Interviewer: The target is a Photosynthesis system II assembly factor Ycf48/Hcf136-like domain-containing protein from Anaerolineae, and the binder is a nanobody. Both chains are numbered sequentially.

Target sequence: MLSLAISPHFAGDGILLAGTEANGLFRSDDRGRTWTRLGQEVIAGAVNSILLSPQFPTSADVLAMTGDELFVSRDGGQTWSQWATELNLAEGLAAVAAPQGLAPGAPLLVGLLDGRVLYS

Starting binder sequence: QVQLQESGGGSVQPGGSLTLSCAASGYTSGIKLYGWFRQAPGKENEGVAAIMRNTGYTTYADSVKGRFTISRDNAKDTVYLRMNSLKPEDTAIYYCASWGAEEDTGLPVVYWGQGTQVTVSS

In silico complex, binder last:
Amino acid sequence: MLSLAISPHFAGDGILLAGTEANGLFRSDDRGRTWTRLGQEVIAGAVNSILLSPQFPTSADVLAMTGDELFVSRDGGQTWSQWATELNLAEGLAAVAAPQGLAPGAPLLVGLLDGRVLYS
Amino acid sequence: QVQLQESGGGSVQPGGSLTLSCAASGYTSGIKLYGWFRQAPGKENEGVAAIMRNTGYTTYADSVKGRFTISRDNAKDTVYLRMNSLKPEDTAIYYCASWGAEEDTGLPVVYWGQGTQVTVSS
């Protein structure tokens, strides 16, 4: 397991997301007792970082970072699309931050493996 | 495998304080999150607080914000719940939990402690 994100309301909603080294991304709604794989058709392999909206789960935005792609879900991980496709991510991703949350149009800070930091 | 052992429960009067401890043993390097949950008689199990092991990020139930503080000591693999301004409605069995990677598979897993009783009575 490479990454773990908790809901800001975890005490009440029990929602966790986990990124794995080889099996993509999983969600639990029961405090980790059971897990469902998310985004299986588009997100495979390693998920190195997961960000949740500060308003999650009311705002159901989720960001997932793989080795060289960023994916966003607007429905709590049920469906996914690529985000920040205008950026050249070919050097590979080291880190991602969303200082203003994950709403459409929100800026992302994207750290590449070569040391550059890009803005979306 | 992770084993969790709670301690520090007991009886106090309203307005009193207690600190719970939870010592983790076994495959503790796989732990990423600690949490405290509670179950009062006749009620559903509810979350109280959680702390990310590496970053120290915390979250709390609304009913305990400002009164309870979760913390951890990673060198001791121990998580704490400092409970101040205790109320009768805080009476419950308190359970420690950990989330992390299973040792053999690396897949997500949760482990639970046995629980410790907290009683707040007038």

Every structure here is modelled, and every verdict on binding is computed from how a structure prediction model rates the interface, not measured. The first candidate pairs two substitutions: leucine 33 to tyrosine in CDR1 and proline 108 to alanine in CDR3. What do the old residues do?

Designer: In the baseline, the binder's Leu33 packs against the target's Leu4, Ile6 and Phe10, while Pro108 packs against Ala18 and Trp35. With both replaced, predicted binding is sharply reduced, and the baseline stays. The model no longer settles on a trustworthy arrangement, so there are no new contacts to read. Alanine's smaller surface may cover Ala18 and Trp35 less well, but the pair can't be separated.

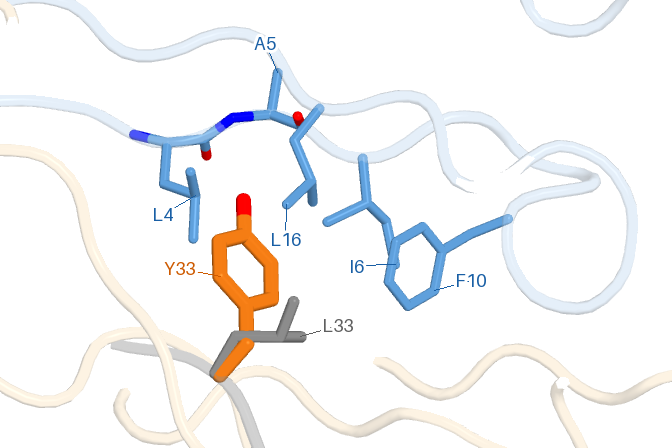
Leucine 33 to tyrosine on the binder, near Leu4, Ile6 and Phe10 of the target; the old side chain is gray, the new one orange and the target residues blue. In every panel, a dashed line is a polar contact in that particular model; the text goes by what most predictions agree on, which may be fewer bonds.

Interviewer: Next, leucine 33 to phenylalanine alone.

Designer: Leu33 starts with the same three hydrophobic neighbors: Leu4, Ile6 and Phe10. Predicted binding is essentially unchanged, so the baseline is kept. The binder sits differently, though, and Phe33 only grazes the target's Leu2. Perhaps the larger aromatic ring doesn't fit the original pocket, and the shifted placement makes up for what is lost.

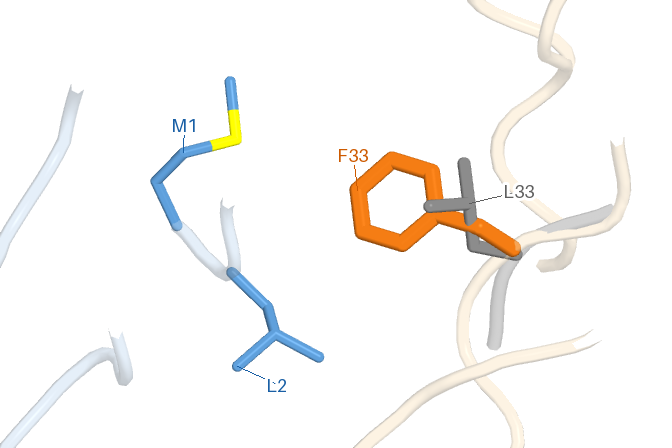
Leucine 33 to phenylalanine, with Met1 and Leu2 of the target.

Interviewer: Now two CDR1 substitutions together: glycine 30 to serine and lysine 32 to glutamine.

Designer: Gly30 has no steady contact with the target. Lys32 packs against Met1 and Leu4. This candidate is predicted to strengthen binding, and it becomes the new baseline. Gln32 keeps both packing contacts, and its side chain adds hydrogen bonds to the backbone of Met1 and Leu4. An uncharged polar group may suit this spot better than lysine's charge. Ser30 still touches nothing steadily, but its share remains untested.

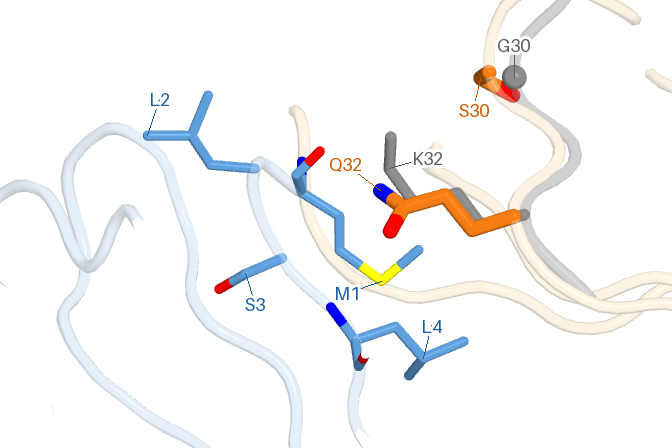
Lysine 32 to glutamine and glycine 30 to serine, near Met1, Leu2 and Leu4 of the target.

Interviewer: In CDR3, what about alanine 101 to tyrosine?

Designer: Ala101 is a small residue resting against the target's Met1. With tyrosine there, predicted binding is weaker, and the baseline stands. Tyr101 still packs against Met1, so the contacts themselves don't explain the drop. Crowding by the much larger side chain is one possibility.

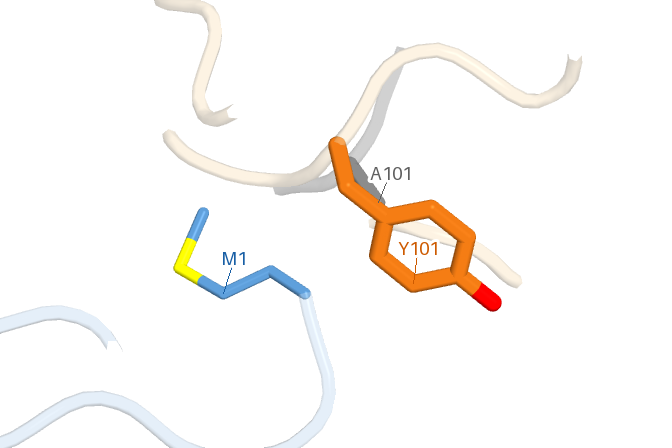
Alanine 101 to tyrosine, beside Met1 of the target.

Interviewer: Then tryptophan 99 to glutamine, also in CDR3.

Designer: Trp99 packs against Phe10, Leu16 and Arg31 of the target, and its side chain hydrogen-bonds to the backbone of Arg31. The substitution is predicted to weaken binding severely, so the baseline is retained. No dependable placement of the binder emerges. Glutamine is polar and lacks the broad aromatic surface that tryptophan offers to this mostly hydrophobic patch, which is the likely reason.

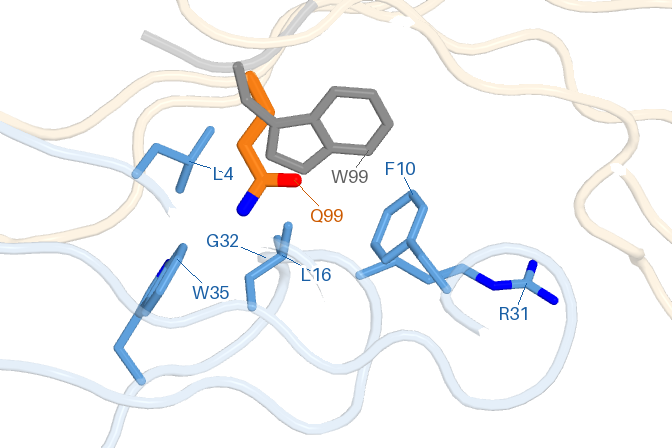
Tryptophan 99 to glutamine, near Phe10, Leu16 and Arg31 of the target.

Interviewer: Another pair: leucine 33 to methionine and proline 108 to glycine.

Designer: Leu33 still covers Leu4, Ile6 and Phe10, and Pro108 still covers Ala18 and Trp35. Predicted binding falls steeply, and neither substitution is carried forward. Again the model can't place the binder with confidence. Glycine has no side chain to pack on Ala18 and Trp35, which may contribute, though this candidate can't say which change matters more.

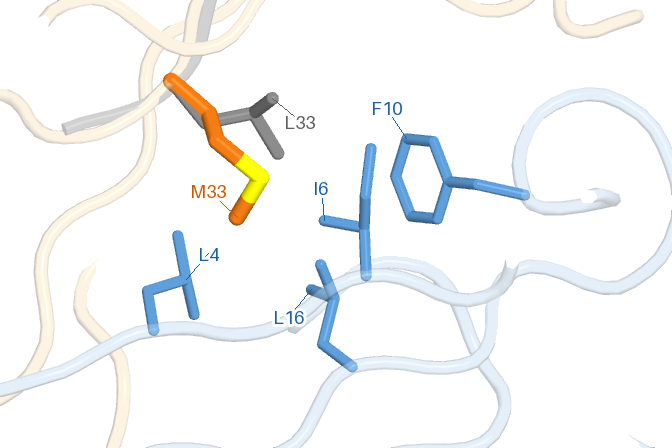
Leucine 33 to methionine, near Leu4, Ile6 and Phe10 of the target.

Interviewer: What if tryptophan 99 to glutamine is combined with glycine 106 to phenylalanine?

Designer: Trp99 has the contacts already described, and Gly106 shares a backbone-to-backbone hydrogen bond with the target's Met1. The pair leaves predicted binding far weaker, so the baseline holds. The predicted complex is too uncertain to interpret. Losing Trp99 was enough for a similar result by itself, so the effect of Phe106 can't be judged.

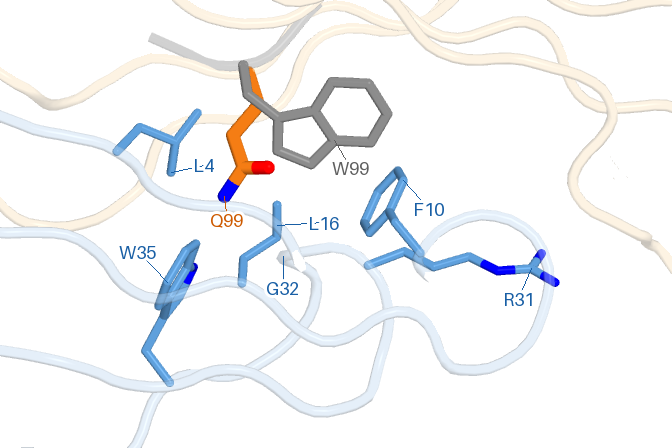
Tryptophan 99 to glutamine, from the candidate that also changes glycine 106 to phenylalanine, near Phe10, Leu16 and Arg31 of the target.

Interviewer: Proline 108 to glutamate comes alone.

Designer: Here Pro108 is the only residue to change, giving up its packing on Ala18 and Trp35. Predicted binding is greatly reduced, and proline stays in the baseline. The model offers no reliable pose. A negative charge is probably a poor match for a patch formed by alanine and tryptophan.

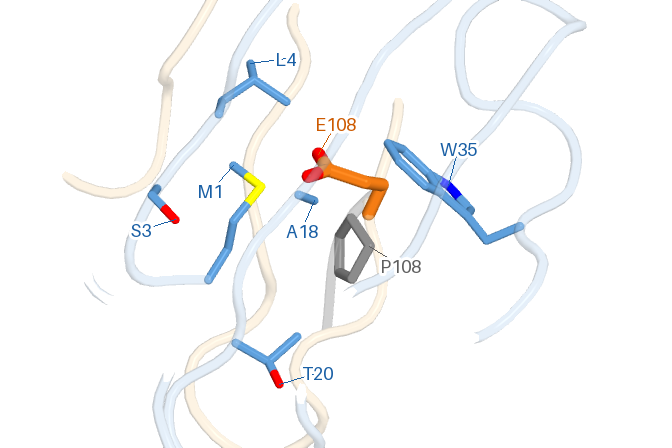
Proline 108 to glutamate, near Ala18 and Trp35 of the target.

Interviewer: Next, threonine 59 to valine in CDR2, with proline 108 to phenylalanine.

Designer: Thr59 packs against Phe10, and its side chain hydrogen-bonds to the backbone of Pro8. Pro108 packs against Ala18 and Trp35. Together the substitutions are predicted to weaken binding markedly, leaving the baseline as it was. Val59 packs on Pro8 and Phe10, but has no side-chain group to keep the hydrogen bond. Phe108 reaches Met1, Leu4 and Trp35. Elsewhere, Trp99 loses Leu16, and Leu107 loses Asn23 and Phe26. Phenylalanine's bulk may disturb the loop, but the two effects aren't separated.

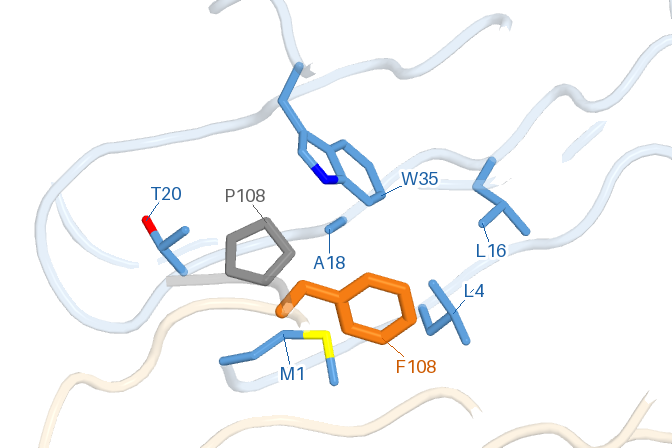
Proline 108 to phenylalanine, near Met1, Leu4 and Trp35 of the target.

Interviewer: Back to CDR1: glutamine 32 to arginine plus leucine 33 to phenylalanine.

Designer: Gln32 packs on Met1 and Leu4 and hydrogen-bonds to their backbone; Leu33 packs on Leu4, Ile6 and Phe10. Predicted binding is much weaker, and the baseline keeps both old residues. The binder takes up a different position. Arg32 forms a salt bridge with the target's Glu21, and both new side chains pack on Leu2. That one charge pairing apparently doesn't repay the contacts given up.

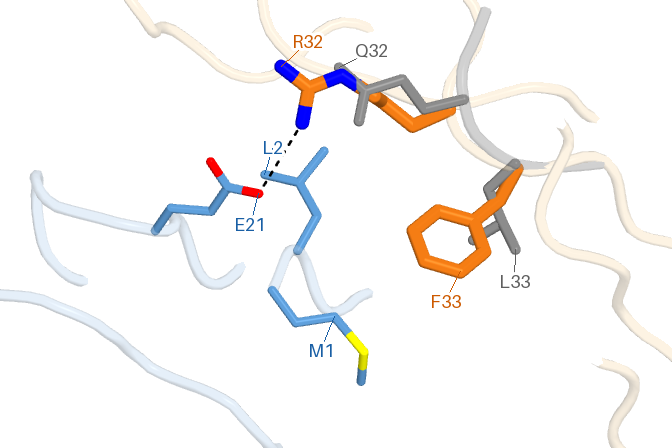
Glutamine 32 to arginine and leucine 33 to phenylalanine, near Leu2 and Glu21 of the target.

Interviewer: Two more in CDR3: leucine 107 to glutamate and valine 110 to isoleucine.

Designer: Leu107 packs against Asn23 and Phe26, and Val110 against Gly32. The candidate's predicted binding is reduced, so the baseline doesn't change. Glu107 has no steady contact, while Ile110 stays on Gly32. Pro108 gains Met1 but loses Ala18. Glutamate's charge is an unlikely partner for Phe26, although isoleucine could also contribute.

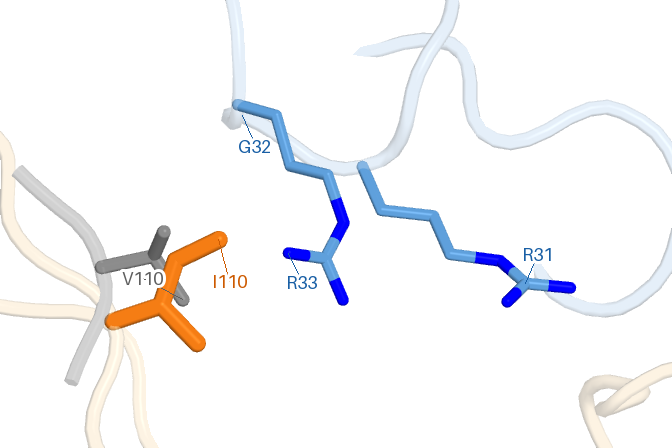
Valine 110 to isoleucine, from the candidate that also changes leucine 107 to glutamate, near Gly32 of the target.

Interviewer: Leucine 33 to alanine, alone?

Designer: That trims the side chain packed on Leu4, Ile6 and Phe10. Predicted binding is improved, and Ala33 enters the baseline. Ala33 itself only brushes Leu4. Hydrogen bonds from Gln32 and Gly106 to Met1 disappear, as does Thr59's packing on Phe10. In return, Ala101 and Pro108 pack on Leu2, and Pro108 also reaches Phe26. The smaller residue may let CDR3 settle more favorably.

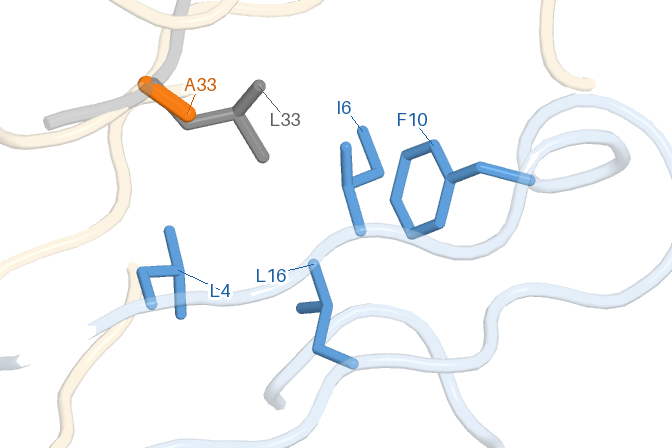
Leucine 33 to alanine, near Leu4, Ile6 and Phe10 of the target.

Interviewer: How about glycine 100 to valine in CDR3?

Designer: Gly100 has only a marginal contact with Leu2. Even so, predicted binding drops heavily, and glycine remains in the baseline. Val100 makes no steady contact. Thr59 loses its hydrogen bond to Pro8, Leu107 swaps Asn23 for Trp35, and Pro108 lets go of Phe26. The loop may depend on glycine's small size or flexibility here.

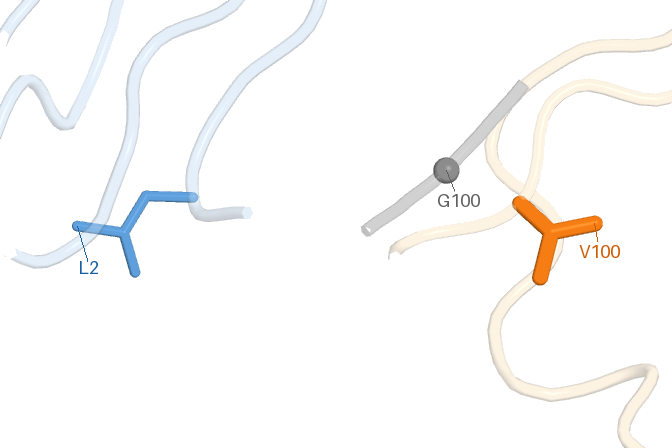
Glycine 100 to valine, beside Leu2 of the target.

Interviewer: Proline 108 to serine is next.

Designer: In the current baseline, Pro108 packs on Leu2, Ala18, Phe26 and Trp35. Serine is predicted to weaken binding severely, so proline is kept. No credible pose is left to compare. Serine is smaller and more polar, which probably suits these hydrophobic neighbors poorly.

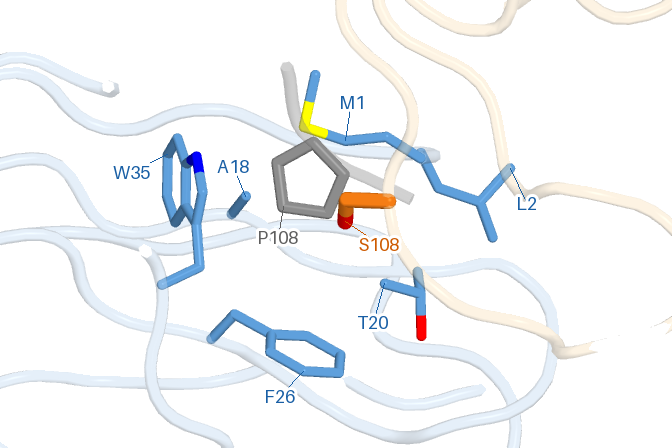
Proline 108 to serine, near Leu2, Ala18, Phe26 and Trp35 of the target.

Interviewer: And valine 110 to isoleucine, this time by itself?

Designer: Val110 packs on Gly32. Predicted binding is far weaker, and the baseline retains valine. Ile110 touches Gly32 just as before, but Asn45 loses its hydrogen bonds to Arg31, and Thr59 loses the one to Pro8. The added bulk may push the neighboring framework out of place.

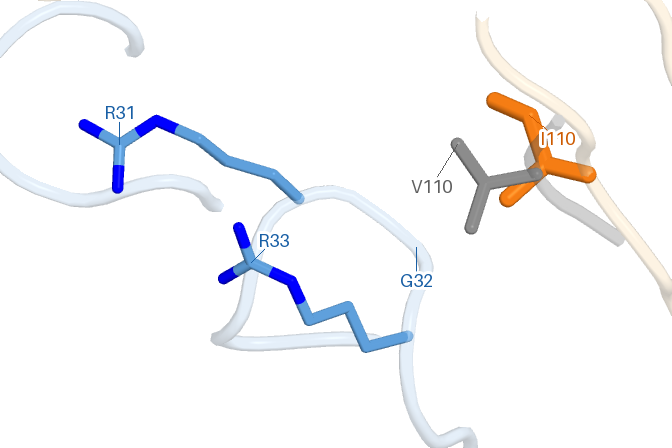
Valine 110 to isoleucine, near Gly32 of the target.

Interviewer: Consider serine 29 to aspartate in CDR1 with valine 110 to alanine.

Designer: Ser29 just reaches Met1, and Val110 packs on Gly32. Predicted binding is stronger, and both substitutions join the baseline. Asp29 and Ala110 keep those same contacts. New ones appear in the framework: Gly47 forms a backbone-to-backbone hydrogen bond with Ala11, and Trp112 packs on Arg31. A smaller residue at 110 may allow a closer approach, but the part played by Asp29 is unresolved.

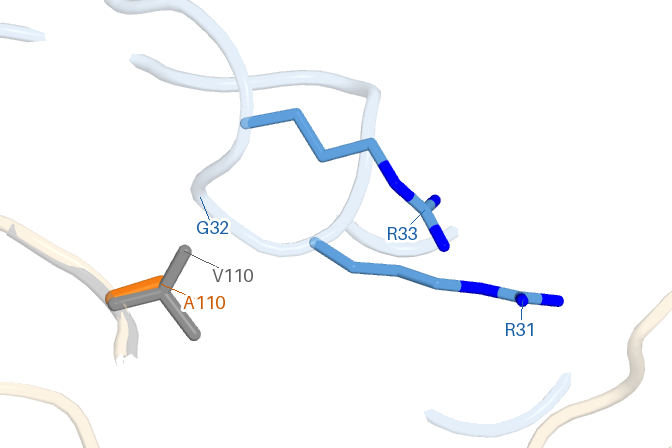
Valine 110 to alanine, from the candidate that also changes serine 29 to aspartate, near Arg31, Gly32 and Arg33 of the target.

Interviewer: Which design stands as the overall best?

Designer: The last baseline, with Asp29, Ser30, Gln32, Ala33 and Ala110. Its predicted binding is much stronger than the starting design's.

Final binder sequence: QVQLQESGGGSVQPGGSLTLSCAASGYTDSIQAYGWFRQAPGKENEGVAAIMRNTGYTTYADSVKGRFTISRDNAKDTVYLRMNSLKPEDTAIYYCASWGAEEDTGLPVAYWGQGTQVTVSS

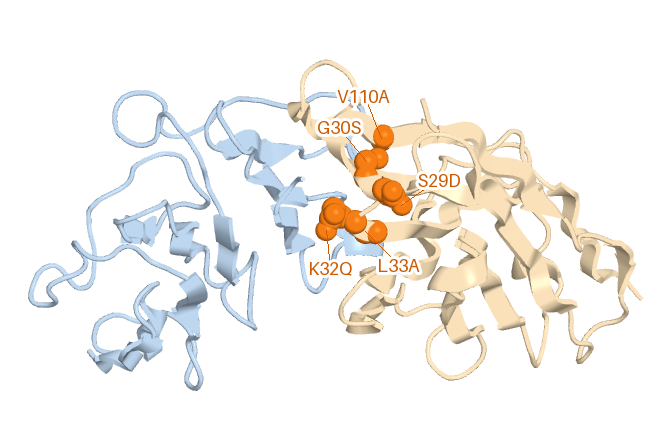
The whole final complex, with the target pale blue, the binder pale orange and the side chains that differ from the start shown as orange spheres.

Interviewer: So what does this target want from a binder?

Designer: The predictions favor a hydrophobic CDR3 core. Position 99 wants a large aromatic: tryptophan covers Phe10, Leu16 and Arg31, and glutamine fails in both candidates. Position 108 wants proline against Leu2, Ala18, Phe26 and Trp35. Glutamate and serine each fare badly alone; alanine, glycine and phenylalanine do so only alongside other changes. Leucine at 107 suits Phe26, and glutamate there looks unwise, though it was tested only in a pair.

Small residues are favored around that core: glycine at 100, alanine at 101 and alanine at 33. At 110, isoleucine is unfavorable alone, while the case for alanine rests on a pair. At 32, neutral, polar glutamine looks preferable to lysine or arginine, again only from paired changes.

Asn45's hydrogen bonds to Arg31 and Thr59's to the backbone of Pro8 also look worth preserving, since both vanish in some weaker candidates. Avoid charge in the hydrophobic patch and extra bulk where the loops sit close, and remember that all of this is still prediction.